The target is a DUF4143 domain-containing protein from Eubacteriales.

Target sequence: MSGAFFESYVFSEIYKSYLNAGKEPPIYYYRDKDKKEIDLIIYENGALYPIEIKKSASPGKEAIKHFGVLEPVTEPDKFGELSQTKIKIGNGAVVCMANDLLPIDAKNWYVPAWMI

Starting nanobody, numbered sequentially along its chain: EVQLVESGGGLVQTGDSLRLSCAASGSGVEYYPMAWFRQAPGKQRELVARVLYDGDTQYADFAKVRFTISRDTAKQTVYLQMSSLRPEDTAVYYCAVLEAVILYWGQGTQVTVSS

Structure prediction before any mutation:
């Protein structure tokens, strides 16, 4: 199975998982001008959940290398506000061919495709 | 949105039993896999047991004999029955639900097993 077929399979399973639960799938795509990509983003309850899809039983931590592009950039605005406002970055996932749920770091997890 | 509330933790002695409960709420939650994890101080959060939509279960090796996960879909509640508790079972126990590929967590319930 090629990586492209695996990605299509995983997308289908995620989509169906939301539909089976009676929800409109809140799935989006990210690519910026620097060609940094995140395969899928799920936006729900005010949070962005970054998702990568890797055809591997043991993908490395580099799979989440671009998740940081979603972090809010804190700058003073013209009116003195410094708070990062409404958008939170939720727990990320690397959907892969692992046998079980395994942590990548404090926020991010390897998620088996079969478990969807 | 999915919300999870764990209960049933506490201080017990070696050899005791304890039943943890996780009340889940939210649209469609009965269709998602649910799991118990635990985290001892200074360690990574680790899977204890999980149950799928169709009732299929799986356990970590340390839990296979002594712990049982079960699901009451009518109450939208997942249980972890823990038997023959040991000091190494001391941890915060977290309920989790996998909405598609997103893990949502409860706040956790402390289990402390003294000798």

All structures and binding effects described here are computed, and none is measured.

## Candidate 1

Does G28->D + Y32->N + L98->G leave predicted binding unchanged?

Result: No, it drops sharply, and the starting design remains the running best. In that design, G28 grazes target A21, Y32 rests against it, and L98 in CDR3 meets target V111 and M115. The candidate has no reliable pose. Stripping away two large nonpolar side chains may be costly, but no substitution can be singled out.

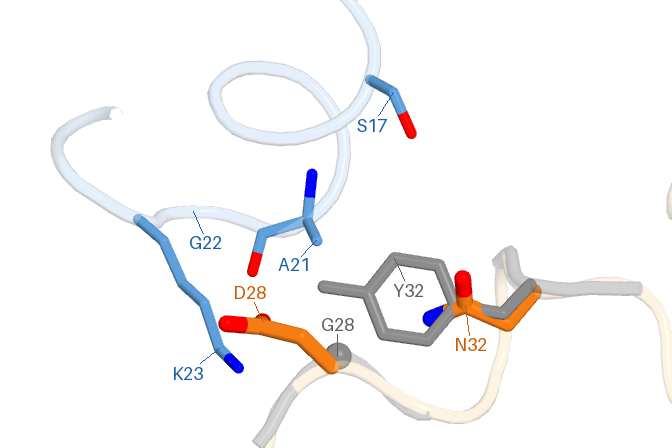
Y32->N and G28->D near target S17, A21 and K23, with old side chains gray, new ones orange and target residues blue. The close-ups each come from a single predicted structure, whose polar contacts are dashed; the description keeps to bonds found in a majority of the models.

## Candidate 2

How does E99->M alter the way the binder recognises the target?

Result: Predicted recognition is essentially unchanged, so the substitution is not kept. E99 in CDR3 touches target Y18 and forms a salt bridge with K23, but also lies near the target's negative E44. Methionine makes no consistent contact, and binder Y32 leaves target A21. Losing an attraction and a repulsion together may roughly cancel out.

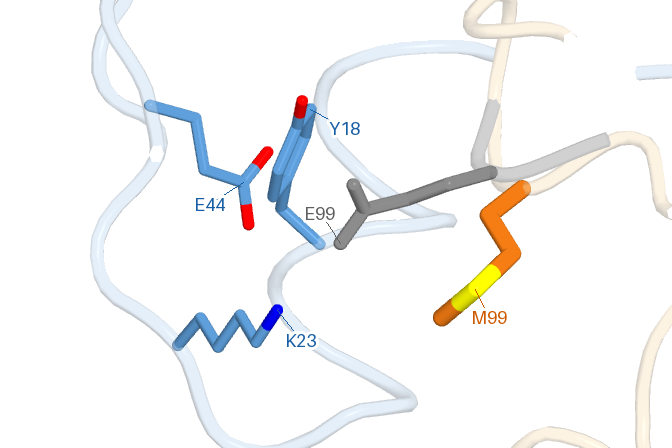
E99->M beside target Y18, K23 and E44.

## Candidate 3

Would R50->W + Q58->K + L98->Y likely compromise the binder's hold on the target?

Result: Yes, severely by prediction, and the running best stands. In CDR2, R50 lies against target W114, while Q58 brushes D100 and W114. Binder L98 contacts target V111 and M115. No dependable pose emerges for the candidate. Two new aromatic rings might crowd this patch, though the three effects cannot be separated.

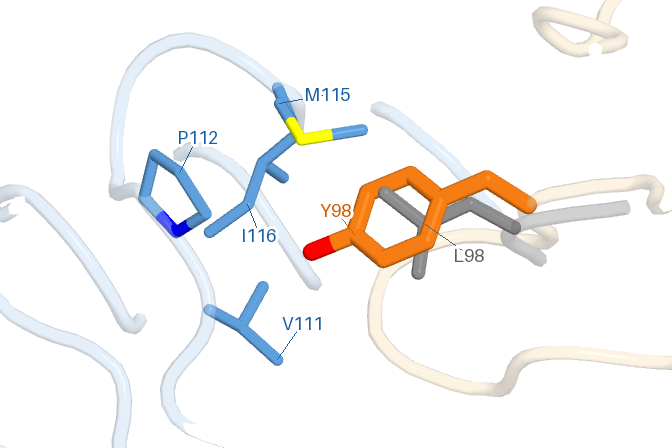
L98->Y with target V111, P112, M115 and I116.

## Candidate 4

I hope you don't mind my asking, but does S27->R reduce how well the binder holds on?

Result: No, the predicted hold is about the same, and the substitution is set aside. S27 in CDR1 only skims target A21 and K23, and arginine finds no lasting partner. Binder E99 loses target Y18 and binder V101 loses target V95, at little apparent cost. Position 27 seems peripheral.

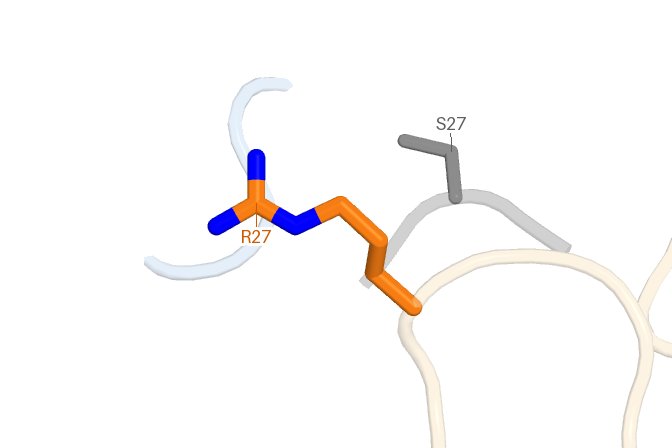
S27->R, with no target residue near enough to be drawn.

## Candidate 5

Claim: the Y32->V variant is a better binder than the running best. Agree or disagree?

Result: Disagree; it is predicted to bind far worse and is dropped. Tyrosine reaches from CDR1 to target A21, whereas the shorter valine keeps no stable contact. Binder F37 and R50 also stop packing against target W109 and W114, respectively. New hydrogen bonds, from binder E1 to target N45 and from R50 to the target's M115 backbone, do not compensate. The ring may help seat the wider interface.

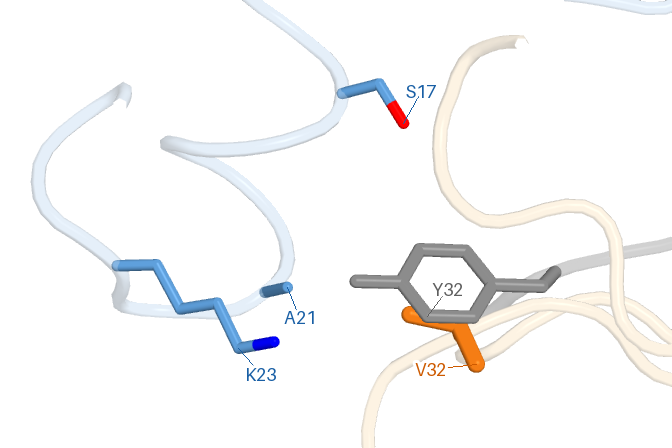
Y32->V near target S17, A21 and K23.

## Candidate 6

How would binding to the target shift if the binder took on R50->L?

Result: It is predicted to strengthen, making this candidate the running best. Arginine in CDR2 lies against target W114, while leucine settles against the neighbouring M115. Both target residues are hydrophobic, so a compact, uncharged side chain plausibly suits them better than one whose charge needs water or a polar partner.

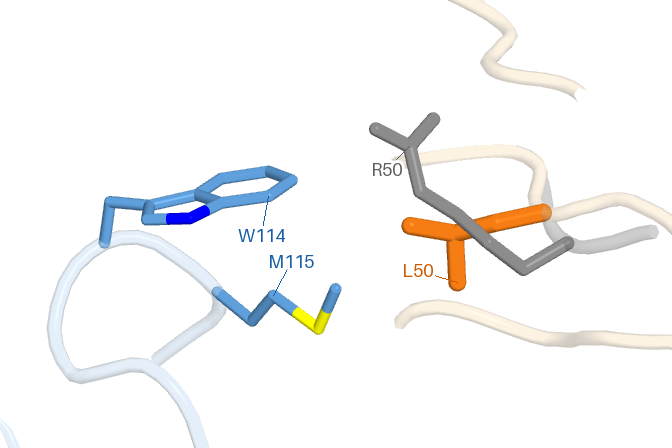
R50->L beside target W114 and M115.

## Candidate 7

Does Y31->R + L98->A + L103->E leave modelled binding unchanged?

Result: No, it falls steeply, and the running best still carries only R50->L. Y31 lightly touches target N20 and A21, and L98 meets target V111 and M115. L103 in CDR3 nestles against target L101 and W109, with a backbone hydrogen bond to N91. The candidate cannot be placed reliably. A carboxylate on that greasy surface is one possible cause, untested on its own.

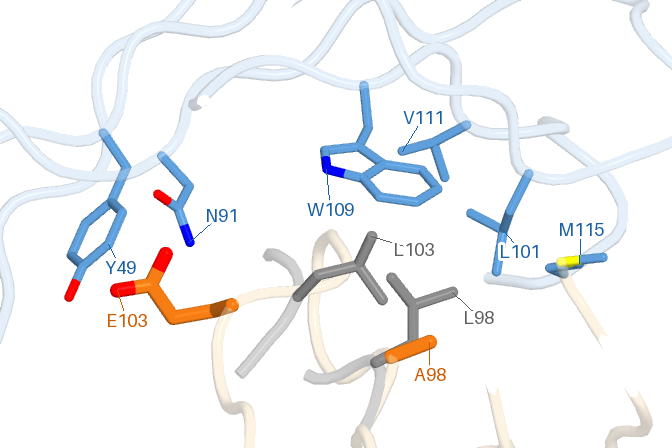
L103->E and L98->A among target N91, L101, W109, V111 and M115.

## Candidate 8

How does I102->R alter the way the binder recognises the target?

Result: Predicted recognition worsens greatly, so isoleucine stays. I102 in CDR3 sits against target I42 and Y49. Arginine keeps both contacts and adds a salt bridge to target E44 and a hydrogen bond to Y18, but comes near the positive K23. Binder E99 and Y104 lose their packing on target Y18 and Y49, respectively. Repulsion and the cost of partly burying a charge may outweigh the new bonds.

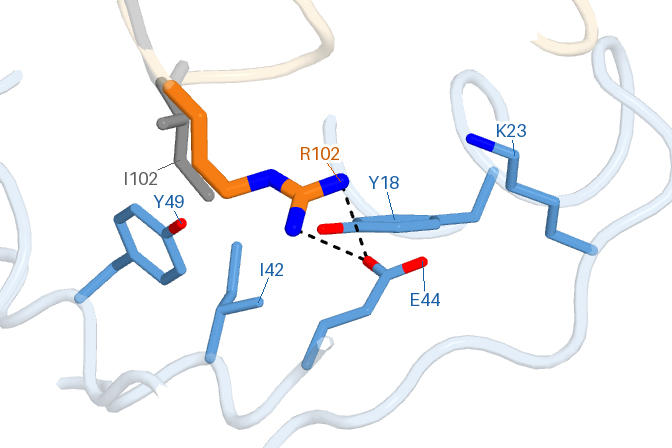
I102->R among target Y18, K23, I42, E44 and Y49.

## Candidate 9

Would Y32->E likely compromise the binder's hold on the target?

Result: Yes, the predicted hold weakens, and tyrosine is retained. Glutamate gives up the contact with target A21 and merely grazes S17, forming no salt bridge with nearby K23. Binder E99 again loses target Y18, and binder Y104 loses target Y49. Since valine also falls short, the aromatic ring's size and shape probably matter here.

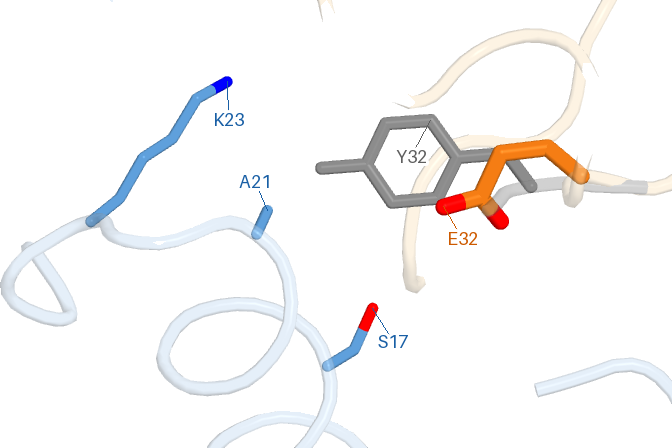
Y32->E near target S17, A21 and K23.

## Candidate 10

I hope you don't mind my asking, but does Q58->V + L103->S + Y104->N reduce the binder's hold?

Result: Yes, the computed hold is greatly reduced, and none is kept. In the running best, Q58 contacts target W114, L103 covers target L101 and W109, and Y104 leans on target Y49. No credible pose is found afterwards. Small polar side chains at 103 and 104 would offer less hydrophobic surface, although Q58->V may share the blame.

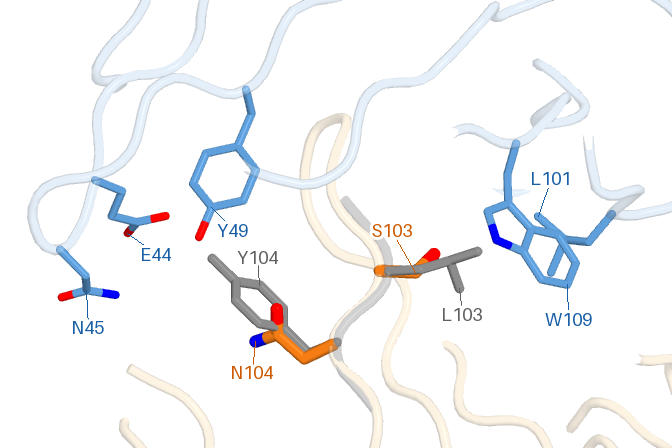
L103->S and Y104->N near target N45, Y49, L101 and W109.

## Candidate 11

Claim: the Y31->R + A100->L + L103->Y variant binds better than the running best. Agree or disagree?

Result: Disagree; predicted binding is much worse, and the running best stands. Y31 sits at the edge of target N20 and A21, A100 in CDR3 touches target Y18, and L103 meets target L101 and W109. The candidate's placement is too uncertain to show new contacts. Leucine may be too long, or the tyrosine hydroxyl or arginine charge unwelcome.

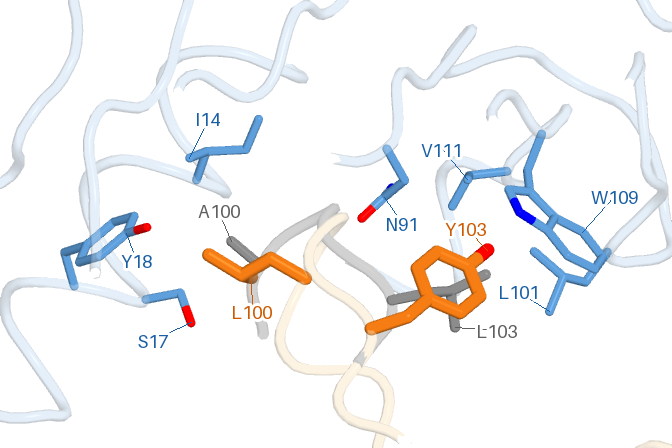
L103->Y and A100->L with target I14, Y18, L101 and W109.

## Candidate 12

How would binding shift if the binder took on P33->L + A100->V + L103->F?

Result: It is predicted to strengthen, and all three join R50->L in the running best. In CDR1, L33 packs against target M115, which proline hardly reaches. V100 extends alanine's contact with target Y18 to I14 and I116. F103 keeps target L101, W109 and the backbone hydrogen bond to N91, and now packs against N91 too.

Elsewhere, binder Y32 gains a hydrogen bond to target K23, and binder V101 a backbone one to target N91. Binder L98 trades target V111 and M115 for L101, and binder L52 leaves target W114. Modest nonpolar enlargements appear to fill the interface better, though this comparison cannot divide the credit.

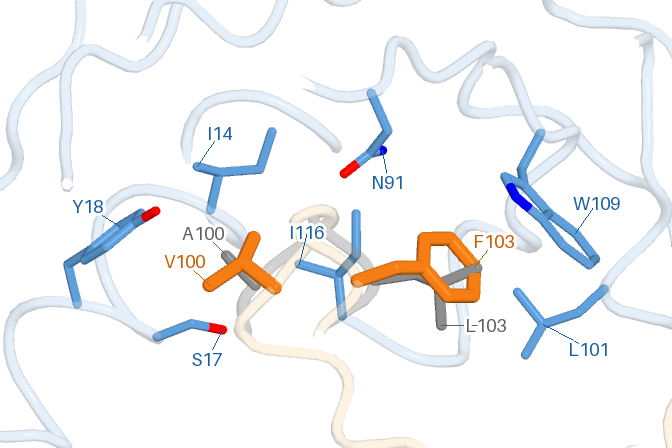
L103->F and A100->V with target I14, Y18, N91, L101, W109 and I116.

## Candidate 13

Does Q58->H + V100->W + F103->W leave predicted binding unchanged?

Result: No, it goes down drastically, and the candidate is discarded. Q58 rests on target W114, V100 fits against target I14, Y18 and I116, and F103 against target N91, L101 and W109. No trustworthy pose remains. Two tryptophans may exceed the available room, but the histidine's part is unknown.

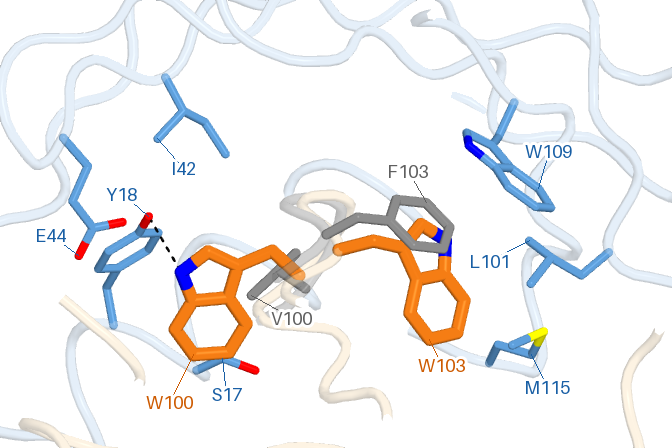
V100->W and F103->W near target S17, Y18, L101 and W109.

## Candidate 14

How does Y32->N + Q58->R + V100->A alter the way the binder recognises the target?

Result: Modelled recognition worsens, so the running best stays. N32 loses tyrosine's contact with target A21 and its hydrogen bond to K23, only brushing S17. R58 touches target W114 as glutamine does. A100 keeps target Y18 but no longer reaches I14 or I116. Binder Y31 also leaves target A21, and binder L98 leaves target L101. The two smaller side chains are plausible causes, though neither is isolated.

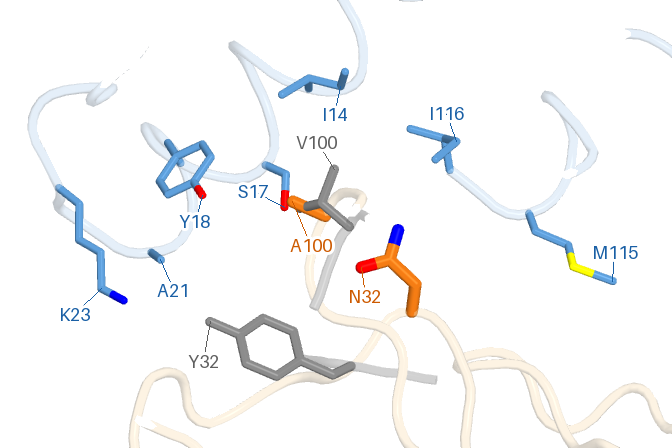
V100->A and Y32->N with target I14, Y18, A21, K23 and I116.

## Candidate 15

Would S27->F + V100->Y + F103->Y likely compromise the binder's hold on the target?

Result: Yes, the predicted loss is large, and none carries forward. S27 scarcely reaches target K23, whereas V100 and F103 occupy the largely hydrophobic sites around target Y18 and W109. The candidate yields no convincing pose. A ring at 100 or a hydroxyl at 103 may fit poorly, and F27 cannot be ruled out.

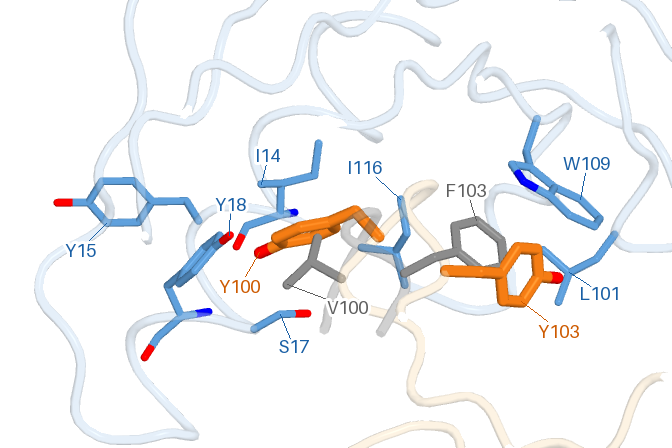
F103->Y and V100->Y near target I14, Y18, L101, W109 and I116.

## Candidate 16

I hope you don't mind my asking, but does F103->L reduce how well the binder holds on?

Result: Yes, the predicted hold is reduced, so phenylalanine stays. Leucine preserves target L101, W109 and the backbone hydrogen bond, but stops packing against N91. Binder Q44, L50 and L98 lose target P103, M115 and L101, respectively. In exchange, binder S27, R45 and L98 pick up target K23, W109 and V111. This lone reversal supports a contribution from the phenyl ring itself, probably through a fuller fit.

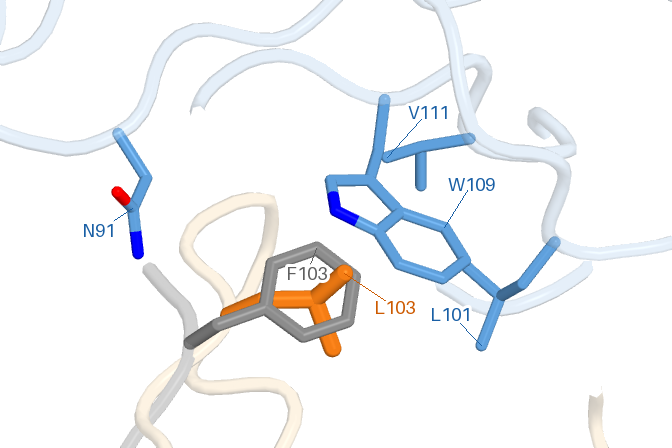
F103->L among target N91, L101, W109 and V111.

## What the predictions favor

The best design overall is candidate 12, carrying P33->L + R50->L + A100->V + L103->F. It is predicted to bind far better than the start, with moderate confidence in the modelled interface.

Final sequence: EVQLVESGGGLVQTGDSLRLSCAASGSGVEYYLMAWFRQAPGKQRELVALVLYDGDTQYADFAKVRFTISRDTAKQTVYLQMSSLRPEDTAVYYCAVLEVVIFYWGQGTQVTVSS

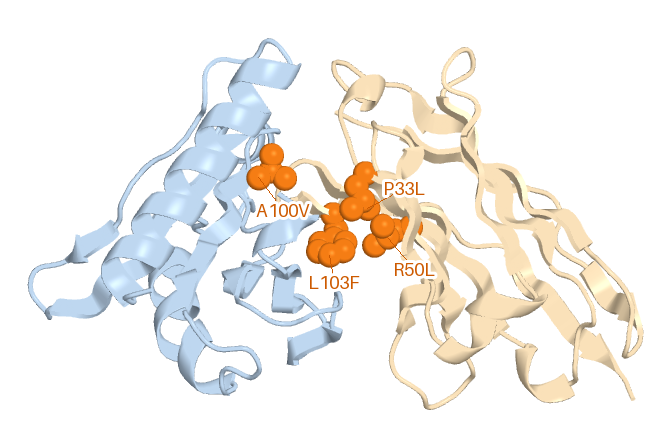
The final complex, with the target pale blue, the binder pale orange and the substituted side chains as orange spheres.

The predictions favor a mostly hydrophobic interface led by CDR3. Binder V100 meets target I14, Y18 and I116, binder V101 meets target I51 and A93, and binder I102 meets target Y49. F103, flanked by framework F37 and W105, covers the target's L101 and W109 patch, while the backbone at 101 and 103 hydrogen-bonds to target N91. Outside CDR3, leucines at 33 and 50 face target M115, and Y32 reaches target A21 and K23.

Single substitutions give the firmest support, favoring tyrosine at 32, leucine at 50, isoleucine at 102 and phenylalanine at 103. L33 and V100 succeed only as part of a group, and positions 27 and 99 each tolerate the one lone change tried. The predictions argue against valine or glutamate at 32, and against arginine at 102 despite its salt bridge. More tentatively, since the evidence comes from combined substitutions, they disfavor replacing L98, going larger than valine at 100, and placing polar residues or tryptophan at 103.